Designing a minibinder for GldH

The target, gliding motility protein GldH from Prevotellaceae (possibly one domain of it): MKHKIVVTLTALILCVACEENRVYHQYRHTPIEGWEKVEALSFDVPPLARAGRYATYLELRANNSYPYMSLALIVEQTVYPSMRQRVDTLTCPLVDSHGNAKGNGVSYRQYRFTVSQTQLREADSLHIVVRHNMQRDILPGIADVGIAVDKVDK

The starting binder, 63 residues long: NPQQEEDEQLYYKFAKLLLKLKELKAQGGGNDEEIEKQIQQVEQQFQQFMQQMEQRRQRARSQ

The two are predicted to dock like this:
Amino acid sequence: MKHKIVVTLTALILCVACEENRVYHQYRHTPIEGWEKVEALSFDVPPLARAGRYATYLELRANNSYPYMSLALIVEQTVYPSMRQRVDTLTCPLVDSHGNAKGNGVSYRQYRFTVSQTQLREADSLHIVVRHNMQRDILPGIADVGIAVDKVDK
Amino acid sequence: NPQQEEDEQLYYKFAKLLLKLKELKAQGGGNDEEIEKQIQQVEQQFQQFMQQMEQRRQRARSQ
Repeated sequence: MKHKIVVTLTALILCVACEENRVYHQYRHTPIEGWEKVEALSFDVPPLARAGRYATYLELRANNSYPYMSLALIVEQTVYPSMRQRVDTLTCPLVDSHGNAKGNGVSYRQYRFTVSQTQLREADSLHIVVRHNMQRDILPGIADVGIAVDKVDK
Repeated sequence: NPQQEEDEQLYYKFAKLLLKLKELKAQGGGNDEEIEKQIQQVEQQFQQFMQQMEQRRQRARSQ
């Protein structure tokens, strides 16, 4: 009893601490007909309460009908008020070297990829734009695209 | 540049106000609905300002 209670309380405290570092977490749905190459997904990170080092993560929910082994993405991040900009191109592997699906889930799979780490100032805000960069215009099989931003120093 | 400096000053006024309101909501115990209405109003004004600032800087860059 005492041993299990202590372990349970420790796990709960760790989960609370992890949530303090997350400053933004949002998803955008893509159309059931497919995600068009010209369709930018926009994410607005509100002004940051603290200066520090921040990591941007790209998150995906892909259904089982996604036909490719990877997903190519372009992620553009603009910092305000400076308007400093960066563009990151990602090739997100969705299967491992044995051809097995990566990610978690049964009816669809969830993935997370690191985009960047950057130093940001108090009151900075971000505008983040995501597009796919596959060779076809209408991309089937992606249900949601998400952005998470965590403070990673301290 | 006077316009850019004015824009940045107004940006920081909005950003610091939003940060203060969110801090009050997190600490404040009781009247979250009223504070949330103020946050939404400031966020709307901030978004309109951000669009105007972006347009001014894009025009300046293209000249």

The site on the target combines strand residues Thr78, Tyr80, Met83, Gln85, Asp124 and Ser125 with loop residues Pro46 to Ala49, Pro81, Ser82 and Arg121 to Ala123. Two binder helices face it. Nothing here has been made or tested; all structures and binding effects are computed. Each mutant edits the best binder so far, called the parent sequence.

I'm tempted to drop Leu19Tyr from the panel. Would I miss a better binder? No, predicted binding falls sharply. Leu19, on the binder's first helix, nestles against target Pro47, Leu48, Ala49 and Ala123. With tyrosine no reliable pose emerges, perhaps because its ring is too bulky for this nonpolar niche.

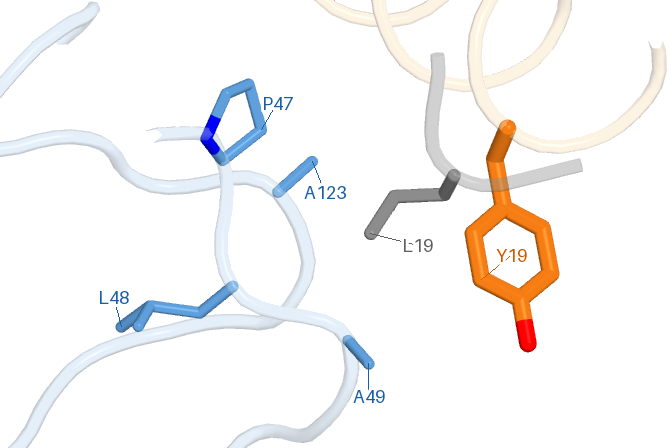
Leu19Tyr, with the old side chain gray, the new one orange, and target Pro47, Leu48, Ala49 and Ala123 blue. Only one of the repeated predictions is pictured each time, with dashes for its possible hydrogen bonds; the text counts only contacts that most of the models share.

Does Leu17Arg improve recognition of the target? Yes, predicted recognition improves, and this mutant becomes the parent sequence. Neither side chain at this first-helix position keeps in touch with the target, so contacts don't explain the gain. Arginine may simply suit an exposed spot better.

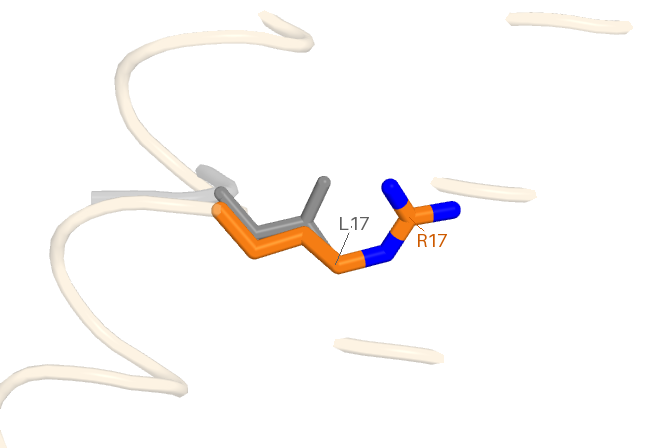
Leu17Arg, with no target residue near enough to draw.

I need a binder at least as good as the parent sequence. Does Tyr11Ile/Leu19Met clear that bar? No, it is predicted to fall far short. Tyr11, on the first helix, packs against target Tyr80 and Pro81 and hydrogen-bonds to Ser125 and the backbones of Tyr80, Ala123 and Ser125. Isoleucine cannot make those bonds, and methionine reshapes the contact at 19. The pose becomes uncertain, and either edit could be responsible.

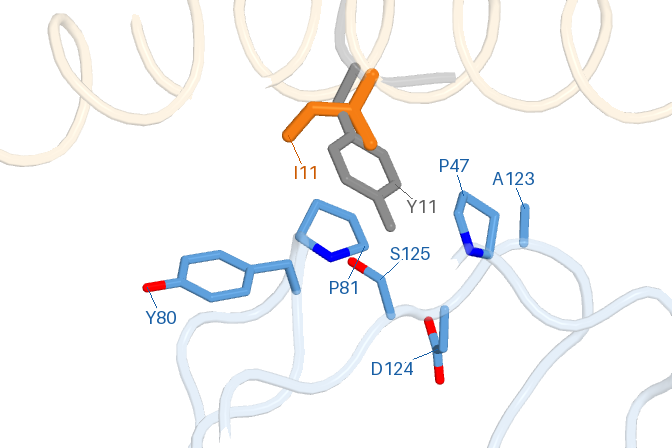
Tyr11Ile laid onto the parent's pose, near target Tyr80, Pro81, Ala123 and Ser125.

Would skipping Ala15Met mean missing a better binder? No, modelled binding drops steeply. Ala15, on the first helix, lies against target Pro47. Methionine yields no dependable pose, suggesting there is little room for a long side chain.

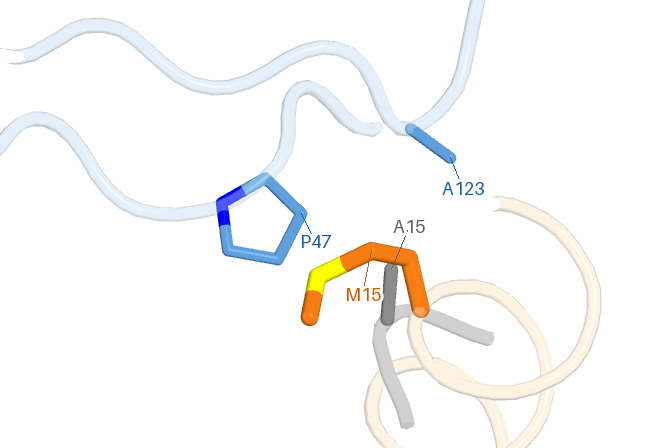
Ala15Met beside target Pro47 and Ala123.

Is the target recognized better with Leu19Ile? No, predicted recognition is about the same, so leucine stays. Isoleucine touches the same target residues, Pro47, Leu48, Ala49 and Ala123. The niche seems to accept either aliphatic shape of this size.

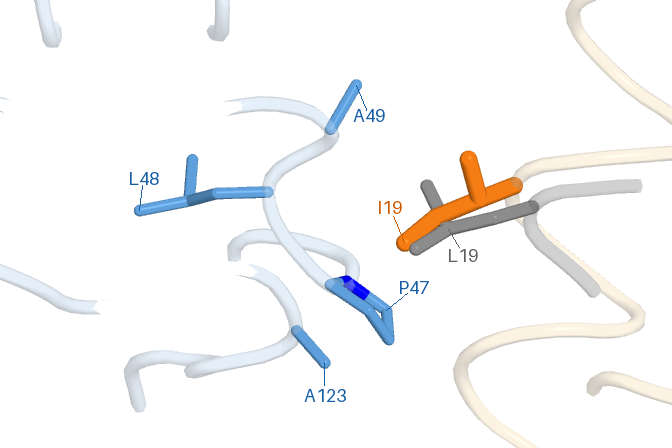
Leu19Ile among target Pro47, Leu48, Ala49 and Ala123.

Does Glu8Met at least match the parent sequence? No, it is predicted to fall short. Both side chains rest on target Pro81 from the first helix, so the contacts leave the decline unexplained.

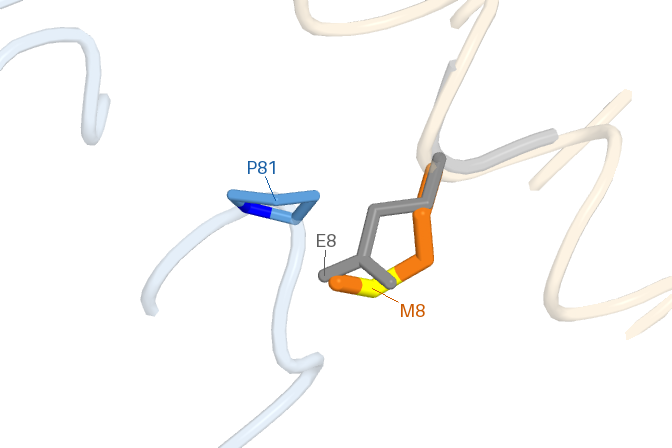
Glu8Met next to target Pro81.

Would I lose a better binder by dropping Tyr11Val/Arg57Trp? No, computed binding is far weaker. Valine lacks Tyr11's ring and hydroxyl, while tryptophan puts a large ring where Arg57, on the second helix, lies against target Met83. The mutant finds no convincing pose, and the two effects cannot be separated.

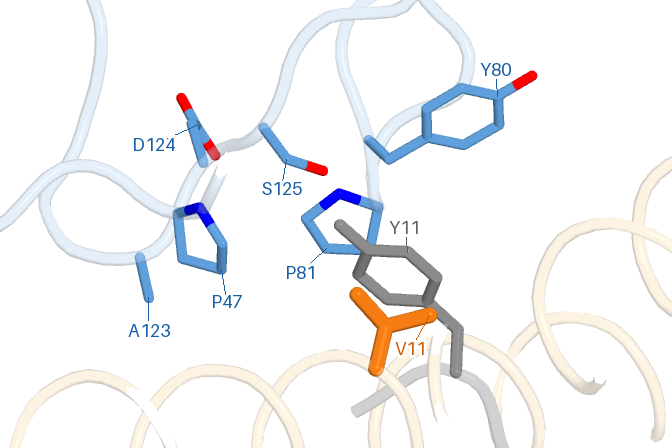
Tyr11Val near target Tyr80, Pro81, Ala123 and Ser125.

Does Met50Asp sharpen recognition? No, predicted recognition is much worse. Met50, on the second helix, packs on target Tyr80, whereas the short, charged aspartate holds no lasting contact. Tyr11 also loses its hydrogen bonds to the target backbone. Binder Tyr12 gains a bond to target Asp124, and Ala15 and Lys16 meet target Ala123, but these apparently cannot compensate.

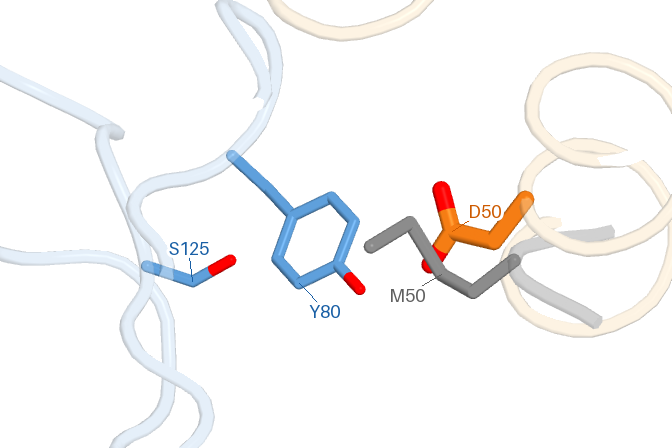
Met50Asp near target Tyr80 and Ser125.

Is Phe46Leu at least as good as the parent sequence? Yes, it is predicted to surpass it, and it is carried forward. Leucine keeps this second-helix position against target Pro47. Tyr11 loses its bond to the target's Tyr80 backbone, but Tyr12 bonds to target Asp124, Met53 reaches target Pro81, and Arg57 bonds to the target's Met83 backbone. The smaller side chain may let the helices settle more comfortably.

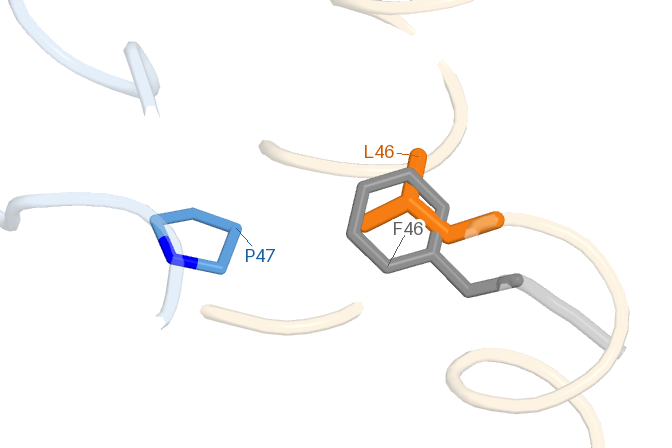
Phe46Leu against target Pro47.

If I leave out Gln47Arg, do I miss a better binder? No, expected binding is about the same, and glutamine stays. Neither residue at this second-helix position steadily engages the target, so the added charge has no evident partner there.

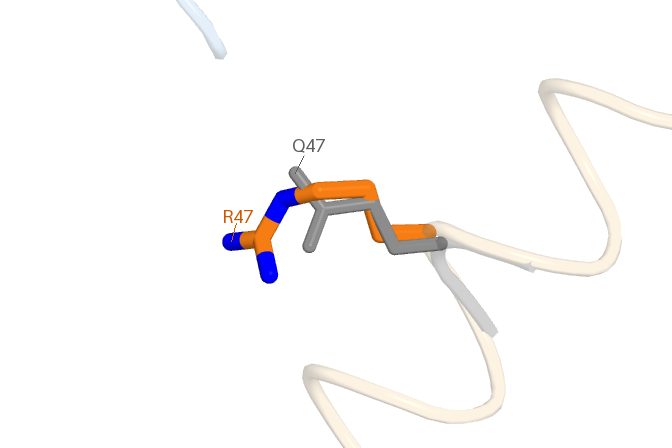
Gln47Arg, with no target residue within drawing range.

Does Glu54Met/Arg57Phe improve recognition? Yes, modelled recognition improves, and both edits enter the parent sequence. Glu54, on the second helix, touches target Met83, and methionine there reaches Thr78 too. Phe57 gives up arginine's backbone bond but still packs on Met83, while binder Arg61 gains a hydrogen bond to target Gln85. Nonpolar side chains plausibly suit this exposed methionine, though neither edit can be credited alone.

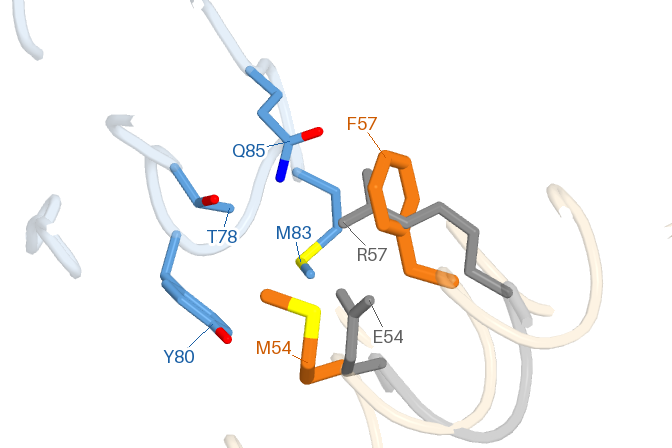
Glu54Met/Arg57Phe with target Thr78, Tyr80, Met83 and Gln85.

Does Tyr11Val by itself measure up to the parent sequence? No, its predicted binding is weaker. Valine keeps the contact with target Pro81 but loses Tyr80 and the hydrogen bonds to Ala123 and Ser125. Binder Gln4 and Tyr12 lose their bonds too. Ala15 now meets target Ala123 and Lys16 forms a salt bridge with target Glu122, yet these seem a poor substitute for tyrosine's ring and hydroxyl.

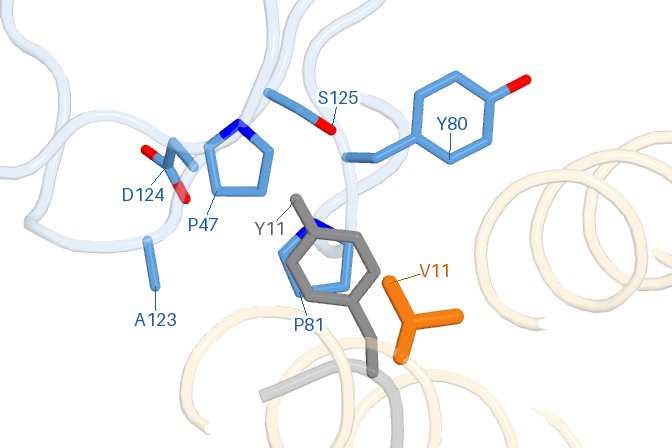
Tyr11Val with target Tyr80, Pro81, Ala123 and Ser125.

Would setting Tyr12Leu aside cost me a better binder? No, predicted binding is about level, so tyrosine remains. Tyr12, on the first helix, packs on target Pro81 and Ala123 and hydrogen-bonds to Arg121 and Asp124. Leucine only grazes Ala123, and binder Lys16 loses its contact there. These interactions apparently add little overall.

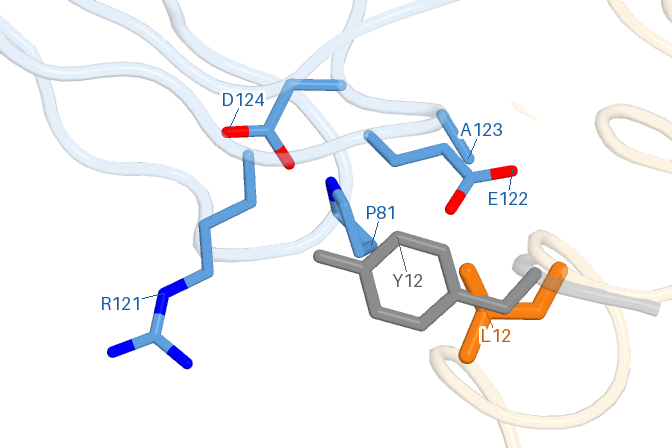
Tyr12Leu near target Pro81, Arg121, Ala123 and Asp124.

Does Gln4Phe help the binder recognize its target? No, computed recognition is essentially unaffected, and glutamine is retained. Early in the first helix, a hydrogen bond to the target's Pro81 backbone gives way to packing on Ser82, seemingly an even trade.

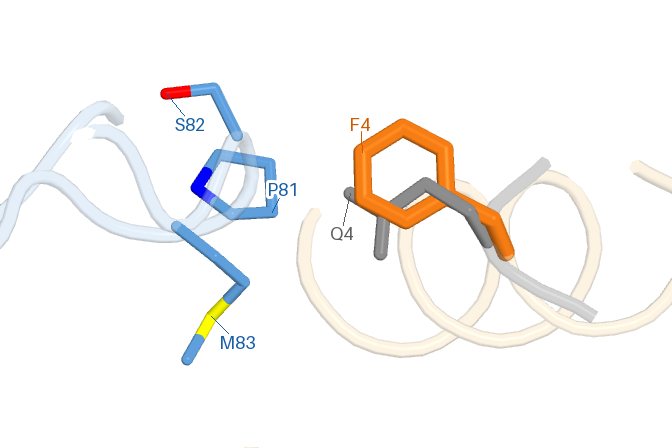
Gln4Phe beside target Pro81, Ser82 and Met83.

Is Arg61Ser as good as the parent sequence? Yes, it is predicted to roughly match it, without replacing it. Serine, near the second helix's end, loses arginine's hydrogen bond to target Gln85. Such a peripheral bond may be worth little when water competes for it.

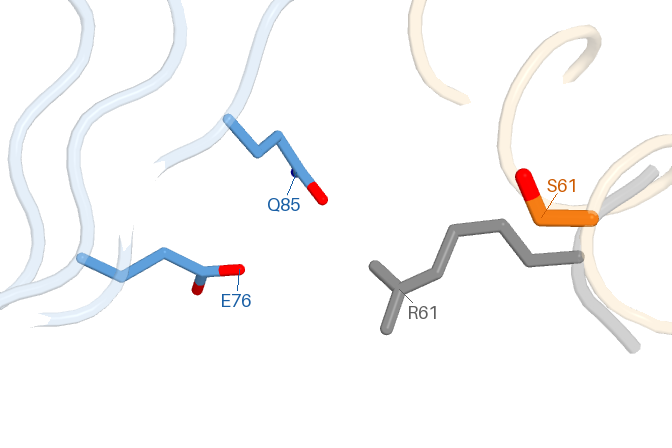
Arg61Ser near target Glu76 and Gln85.

I'm tempted to drop Ala15Val. Would I miss a better binder? No, predicted binding declines. Valine still touches target Pro47, but binder Leu18 comes off that proline, Lys16 leaves target Ala123, and Tyr12 loses its bond to target Asp124. As with methionine, extra bulk probably props the helix away.

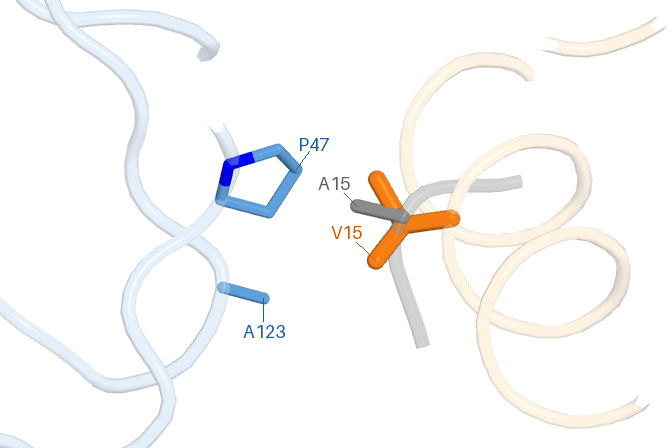
Ala15Val beside target Pro47 and Ala123.

The best design overall carries Leu17Arg/Phe46Leu/Glu54Met/Arg57Phe. It is predicted to bind far better than the start, with a confidently modelled interface.

Its sequence: NPQQEEDEQLYYKFAKRLLKLKELKAQGGGNDEEIEKQIQQVEQQLQQFMQQMMQRFQRARSQ

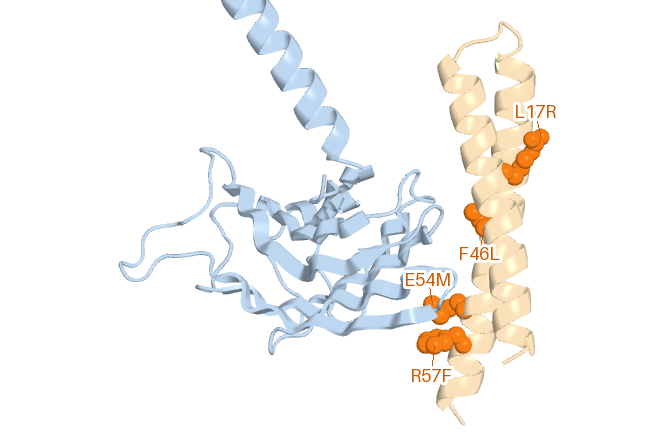
The final complex, target pale blue and binder pale orange, with side chains that differ from the start as orange spheres.

So what does this target want from a binder? Around target Pro47, the predictions favor compact nonpolar side chains: alanine at binder position 15, leucine or isoleucine at 19, and leucine over phenylalanine at 46. They favor tyrosine at 11, with its ring on target Tyr80 and Pro81 and its hydrogen bonds to Ala123 and Ser125, and methionine at 50 against Tyr80. Met54 and Phe57 are favored as a pair over target Met83. Glutamate beats methionine at 8 and arginine beats leucine at 17, for reasons the contacts don't reveal, while positions 4, 12, 47 and 61 tolerate the edits tried. The predictions argue against enlarging 15, putting tyrosine at 19, shrinking 11 to a branched aliphatic residue, or placing aspartate at 50.